# A minibinder for a transglutaminase-like protein

The target is a transglutaminase-like domain-containing protein from Katanobacteria.

Target sequence: MEEIKKYLKHGKQTIPSDKITKLANAVPGDGFDFVVGTLDWLDKNLRVERNRPDWDKTFHKRTAAQIVDDGFSTGCTDVALVFVSLCRTKSIPTKYVEAIGKDWLEDRYKEGRIHGHAFAEVYLNDRWYVVDPEMGTIYVASTPYRFFEIYGTGLDTWDVGLHSFEEMRDKFLDFKKNYESTHL

Starting binder: MKEYDVIVLDDDDDDDDDIVRLTVTNPSGIKFRLVVPRELSDDDDIAEMVRELVNAFGEEVKVTIRRR

A model of the two together, with the target as the first chain:
């Protein structure tokens, strides 16, 4: 299937370094067991550091190799990028997914900012499973997409057209404008 | 034989009444989370979904389920 072949390829952000390749080879198991082991590694080893003073120089700017070298994540995007890189390195077809909270689109999100989340999808056992790498969760016969609208699916954030927070915000605002016009 | 221990989380949070959350421990002792549809949350359904997910080619898979 052409879709499977597409998502075996690395995007520019997911090209493995030697360190990522060694890490992928050190995670035990194959297939689903590898996915579980990868989620476990991320939970234990990739510290999430939100609200860093330099977040505008890291958000949508780093490759998975750089994130692993730096040893910290700034949020769901960074965790998902490393997850995608590791899975593809072990020949698991993996999508990077950007989504917008329906709560924000429908003016129910009261935090005063945009609400988005990054997911992955892995191809195992002749089907796609949605994975939330930040939360370490696998959806079976289910998805989180009752609560999120997908606005981008690709190899990584750069493939989806996101290189900065400003670009993401602009896409969110455009999506919301169209969402409101189709739901009036 | 691969053994998976499943804990079904009895969370009264009504954020999403259509799903059930599971904590699974695999044979290596690694814990992970599954989200499954509520209509597929009986013990037999969970055991079948776990067996399919782990795709054990000829290996027997034992699934032990507890509800908390």
């Amino acid at each position: 299937m052409e879709e499977i072949k597409k998502y075996l390829k690395h995007g520019k952000q997911t090209i493995p370094s030697d360190k990522i390749t060694k890490l992928a080879n050190a995670v035990p198991g194959d297939g689903f067991d590898f996915v579980v082991g990868t989620l476990d590694w991320l939970d234990k080893n990739l510290r999430v550091e939100r609200n860093r003073p330099d977040w505008d120089k890291t958000f949508h700017k780093r490759t998975a190799a750089q994130i692993v070298d730096d040893g910290f994540s700034t949020g769901c995007t960074d965790v998902a990028l490393v997850f995608v890189s590791l899975c593809r390195t072990k020949s698991i077809p993996t999508k990077y997914v950007e989504a917008i909270g329906k709560d924000w689109l429908e003016d129910r999100y009261k935090e005063g900012r945009i609400h988005g989340h990054a997911f992955a999808e892995v191809y195992l056992n002749d089907r796609w499973y949605v994975v939330d790498p930040e939360m370490g969760t696998i959806y079976v016969a289910s998805t989180p997409y009752r609560f999120f609208e997908i606005y981008g699916t690709g190899l990584d954030t750069w493939d989806v057209g996101l290189h900065s927070f400003e670009e993401m915000r602009d896409k969110f605002l455009d999506f919301k404008k169209n969402y409101e016009s189709t739901h009036l | 034989m691969k053994e998976y221990d499943v804990i079904v989380l009895d969370d009264d949070d009504d954020d999403d009444d259509d799903i059930v959350r599971l904590t699974v421990t695999n044979p290596s002792g690694i814990k992970f989370r599954l989200v499954v549809p509520r209509e597929l949350s009986d013990d037999d359904d969970i055991a079948e979904m776990v067996r399919e997910l782990v795709n054990a080619f000829g290996e027997e898979v034992k699934v032990t389920i507890r509800r908390r």

All structures and binding outcomes here are computed predictions, with no measured affinities behind them.

(1) The binder swaps F32→L and L53→Y are predicted to impair binding severely. Originally, F32 in the binder's third strand rests against target F32 and V36, while L53 in its helix meets target F32 and Y129. The candidate cannot be placed on the target with confidence, so its new contacts are unknown. The starting design remains the current lead.

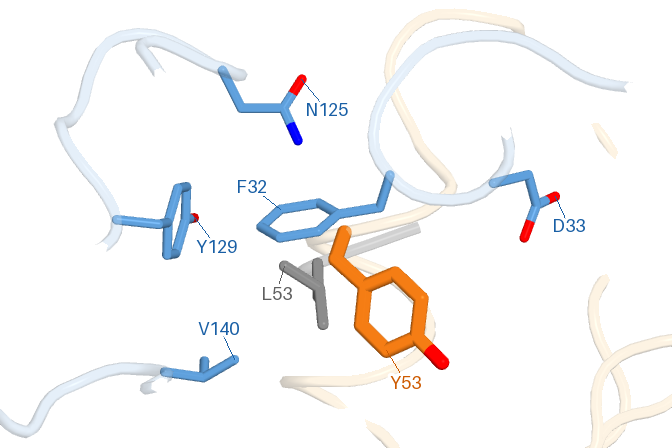
Binder L53→Y near target F32, N125 and Y129, with the old side chain gray, the new one orange and target residues blue. Here and below, any dashes link polar atoms that lie close in one sampled model; some don't hold up in repeat predictions, and the text doesn't count them.

(2) With N26→V and V54→T, the predicted effect is positive. In the second strand, N26 only grazes target D33 and V36, whereas valine settles against target F32. Helix position 54 keeps its contact with that same ring. Added nonpolar packing may outweigh the hydrogen bonds lost to target D33 and M135, though neither swap is tested alone. This candidate becomes the current lead.

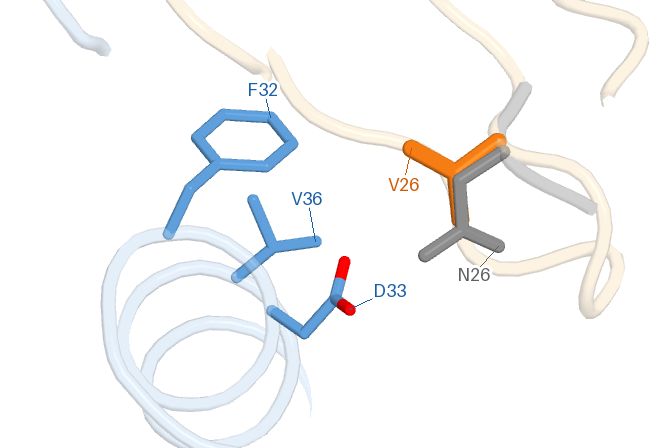
Binder N26→V with target F32, D33 and V36.

(3) Combining I30→H and R33→N is predicted to impair binding greatly. In the third strand, I30 lies against target V36 and D40; histidine keeps D40 but trades V36 for G37. N33 preserves the backbone pairing with target G136 and I138 and adds a hydrogen bond to the M135 backbone. Losing nonpolar contact at position 30 is a plausible cause, but an unproven one. Both swaps are dropped.

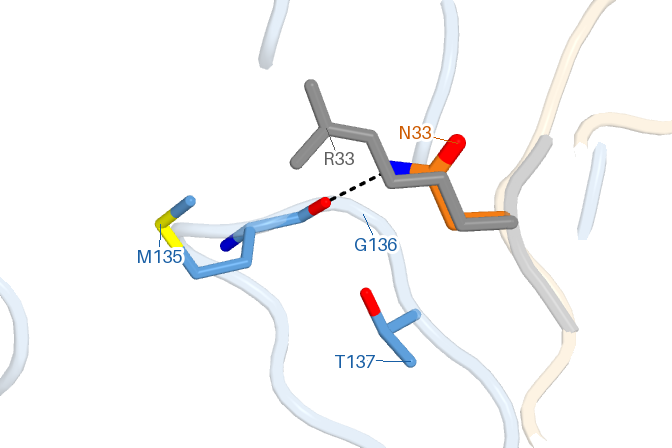
Binder R33→N with target M135, G136 and T137.

(4) The helix swaps M49→L and T54→I leave predicted binding about the same. Leucine takes over methionine's contact with target V140, and isoleucine takes over threonine's with target F32. Both new side chains are nonpolar and meet the same nonpolar partners, which may explain the tolerance. The current lead stays.

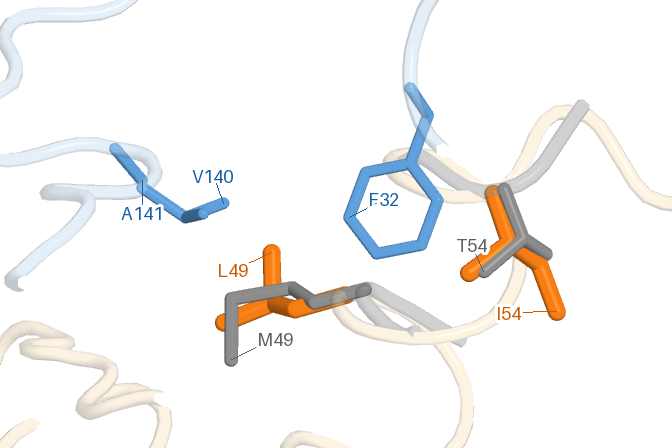
Binder T54→I and M49→L with target F32, V140 and A141.

(5) For V26→L and N55→H, the predicted effect is negative. The longer leucine reaches target V36 as well as F32, and H55, just past the helix, adds a hydrogen bond to target N125. Elsewhere, binder I30 loses target V36, and the third strand loses target S142 while gaining further contact with V140. These shifts may offset the local gains. Neither swap is kept.

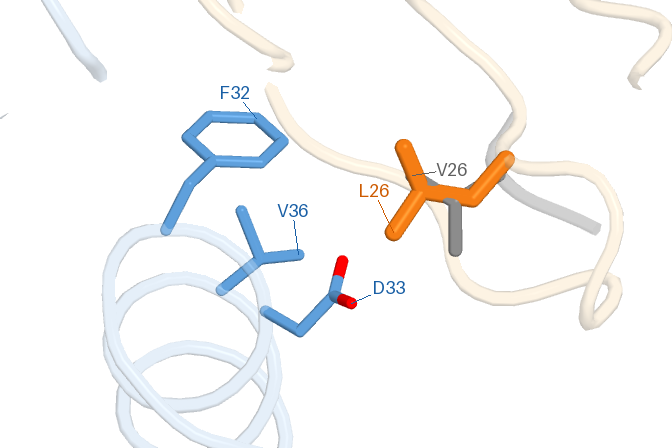
Binder V26→L with target F32, D33 and V36.

(6) Pairing M49→L with E52→V is predicted to impair binding. Leucine now only brushes target V140, while helix position 52 retains its backbone hydrogen bond to target N125. Since L49 is tolerated in candidate 4, suspicion falls on the valine or the combination. Its branching suits helices poorly and could loosen the fit at V140. The current lead is retained.

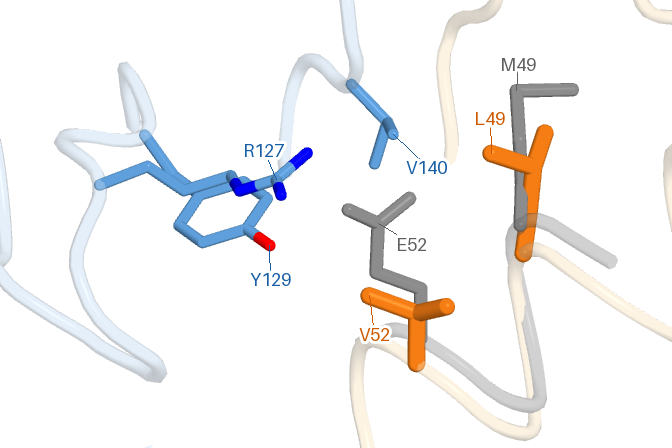
Binder E52→V and M49→L with target R127, Y129 and V140.

(7) F32→L and T54→F make little difference to predicted binding. Binder L32 still meets target V36 and I138 but no longer target F32, while the new ring at 54 covers target F32 and V36. One aromatic side chain may be compensating for the other. The tolerance of L32 here also casts suspicion on Y53 in candidate 1. The current lead is unchanged.

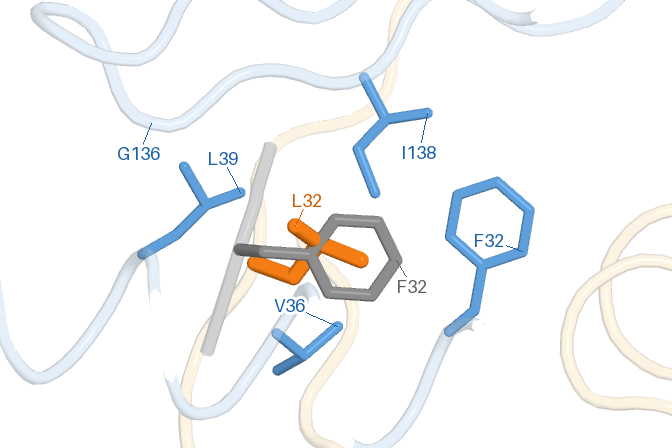
Binder F32→L with target F32, V36 and I138.

(8) The swaps M49→H and A56→L are predicted to improve binding. Histidine sits against target V140, as methionine did, and loop position 56 has no stable target contact before or after. Farther away, binder I19 gains target T143 and F147, and binder V36 gains target V140, while contacts with target S142 disappear. A subtle reseating of the binder may be responsible, but the credit cannot be divided. Both swaps enter the current lead.

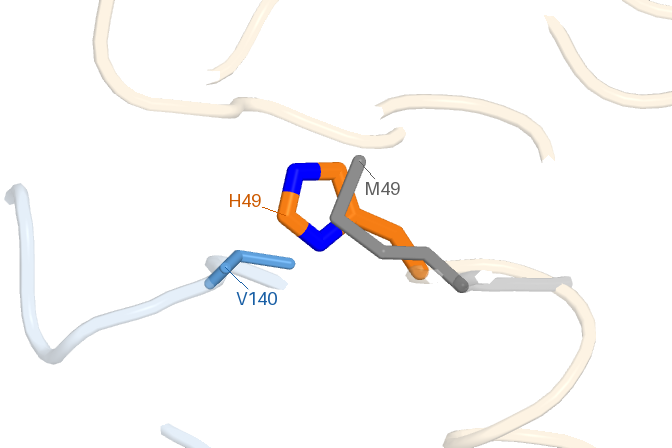
Binder M49→H with target V140.

(9) Predicted binding holds steady with I19→V and D42→S. In the second strand, the smaller valine still reaches target T143 and F147, so isoleucine's extra carbon seems dispensable. Loop position 42 has no lasting contact with the target as either residue. The swaps are not adopted.

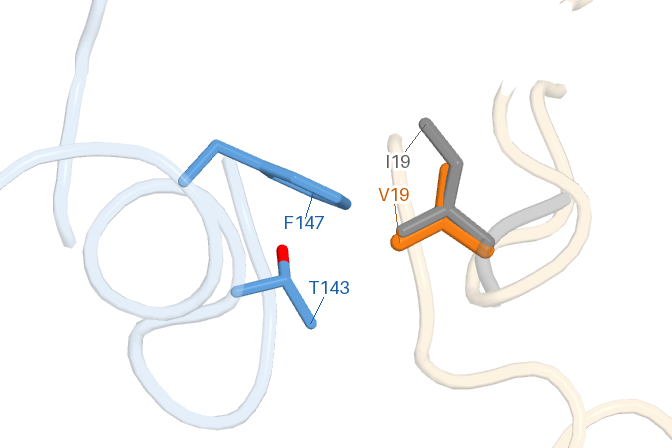
Binder I19→V with target T143 and F147.

(10) The loop swaps E39→A and N55→G have a neutral predicted effect. Alanine gives up the salt bridge to target R146, and glycine retains only a faint touch on target N125. Binder D16 now pairs with R146 and D18 rests against it, suggesting that other acidic residues can stand in for E39. The current lead stays.

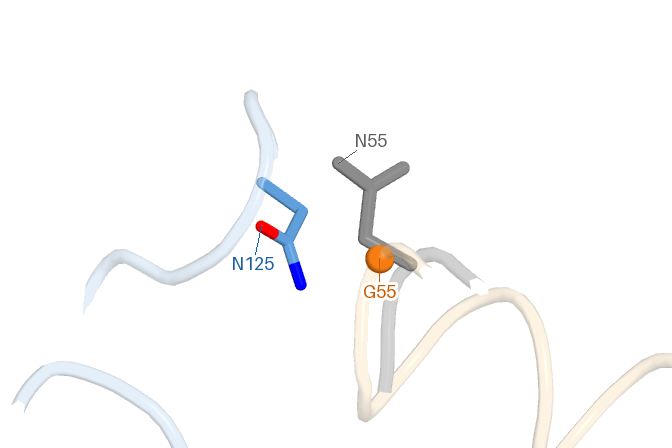
Binder N55→G with target N125.

(11) With R21→N and L53→R, the predicted effect is strongly negative. Strand position 21 makes no steady target contact in either form. R53 keeps leucine's partners, including target F32 and Y129, and adds contact with V140 and a hydrogen bond to the Y139 backbone. Burying a charge among these largely nonpolar residues probably costs more than it returns. With candidate 1, this suggests a site suited to a compact hydrocarbon side chain, though neither candidate isolates it. Both swaps are discarded.

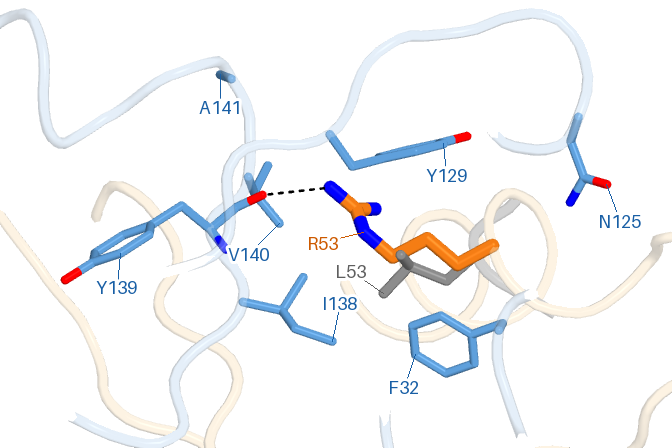
Binder L53→R with target F32, Y129, Y139 and V140.

(12) V36→F together with H49→I is predicted to impair binding. In the third strand, phenylalanine meets target V140 as valine did, but I49 loses histidine's contact with it. The binder's F32 also parts from the target's F32. The bulky ring at 36 may crowd the helix, or isoleucine may simply fit position 49 poorly. The current lead is kept.

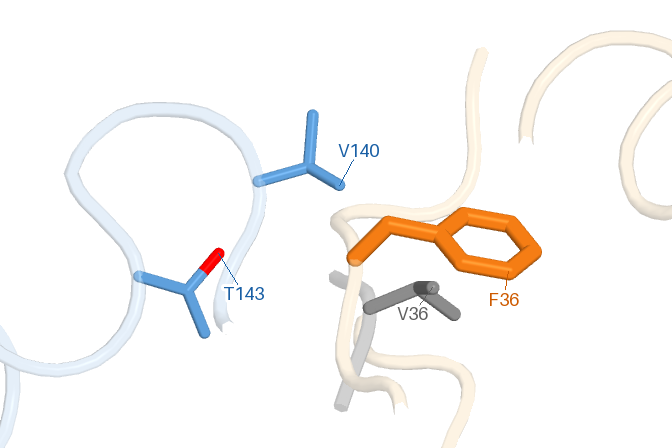
Binder V36→F with target V140 and T143.

(13) I19→V and E52→R produce no clear change in predicted binding. V19 again preserves contact with target T143 and F147. In the current lead, E52 forms a salt bridge with target R127; arginine instead lies against R127, bringing like charges together, and loses the backbone bond to target N125. The contacts do not explain the lack of a penalty, but the salt bridge appears dispensable. Neither swap is carried forward.

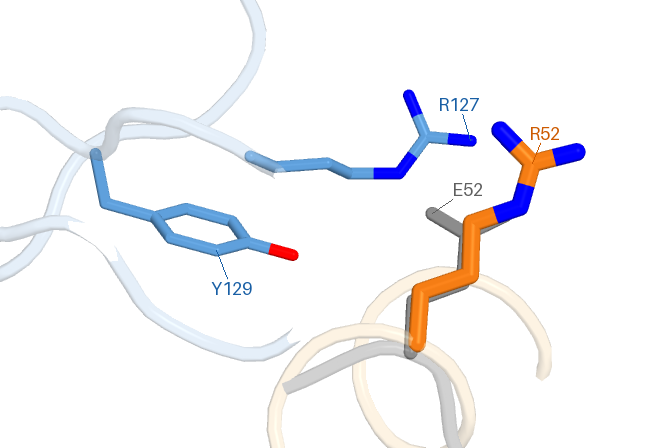
Binder E52→R with target R127 and Y129.

(14) The predicted effect of I19→V with T54→V is negligible. Position 19 keeps target T143 and F147, and the restored valine at 54 meets target F32 just as the similarly shaped threonine does. The hydroxyl thus seems unimportant, which indirectly points to V26 as the useful swap in candidate 2. The current lead stands.

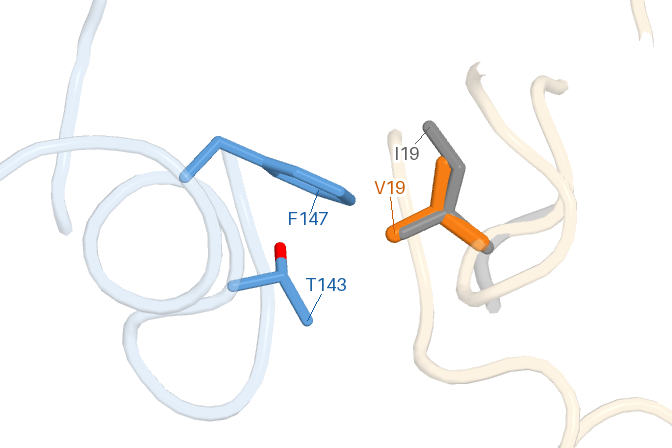
Binder I19→V with target T143 and F147.

(15) I19→S and F32→E leave predicted binding essentially level. Serine loses target T143 and F147. Glutamate gives up target F32 and lies against target V36, L39 and I138, normally poor surroundings for a charge. Binder Y4 picks up target F32, and both K2 and Y4 engage target D33. These gains may compensate, though the tolerance is not fully explained. The swaps are set aside.

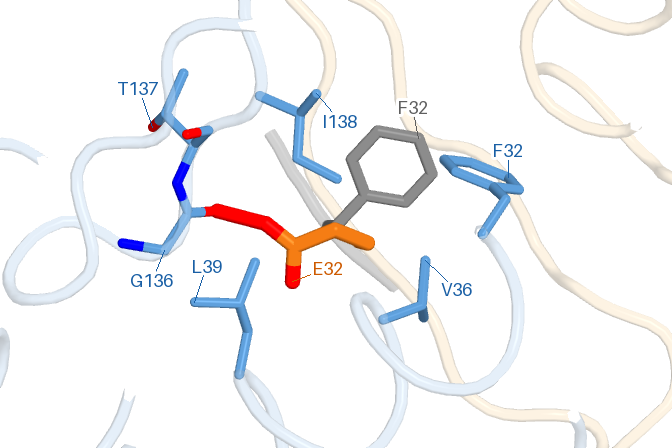
Binder F32→E with target F32, V36, L39 and I138.

(16) With R33→V and L34→I, predicted binding is about unchanged. V33 preserves the backbone hydrogen bonds to target G136 and I138 and the contact with T137, while position 34 shifts from target I138 to V140. Both branched residues suit a strand, and backbone pairing does not require arginine. This makes H30 the likelier problem in candidate 3, although asparagine's weaker preference for strands could also matter. The current lead is retained.

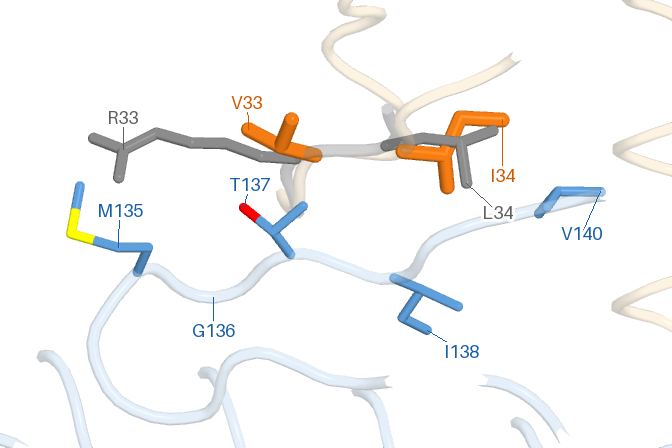
Binder R33→V and L34→I with target G136, T137, I138 and V140.

The best design overall is candidate 8, which carries N26→V, M49→H, V54→T and A56→L. Its interface is modelled with confidence, and it is predicted to bind better than the starting design.

Final binder: MKEYDVIVLDDDDDDDDDIVRLTVTVPSGIKFRLVVPRELSDDDDIAEHVRELTNLFGEEVKVTIRRR

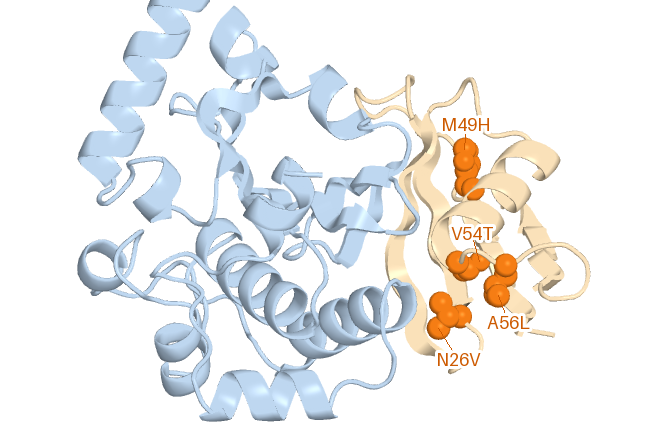
The final complex, with the target pale blue, the binder pale orange and side chains that differ from the start as orange spheres.

For this target, the predictions favor a binder strand that pairs through positions 33 and 35 with the backbone of target G136, I138 and V140, and so carries side chains compatible with a strand. Beside it, they favor nonpolar cover for target F32 and V36: valine at binder 26, isoleucine at 30 and leucine at 53. Binder 32 and 54 share this patch but accept varied side chains. At target V140, the favored arrangement is valine at binder 36 and histidine at 49, the latter introduced together with leucine at 56. Binder 19 is forgiving, and the salt bridges from 39 and 52 appear optional.

Because swaps come in pairs, the cautions are inferences. The predictions argue most strongly against tyrosine or arginine at binder 53 and histidine at 30. They also discourage valine at 52, L26 with H55, and F36 with I49. Extra contacts alone do not ensure better predicted binding, particularly when they bring a charge into the nonpolar site around target F32 and Y129.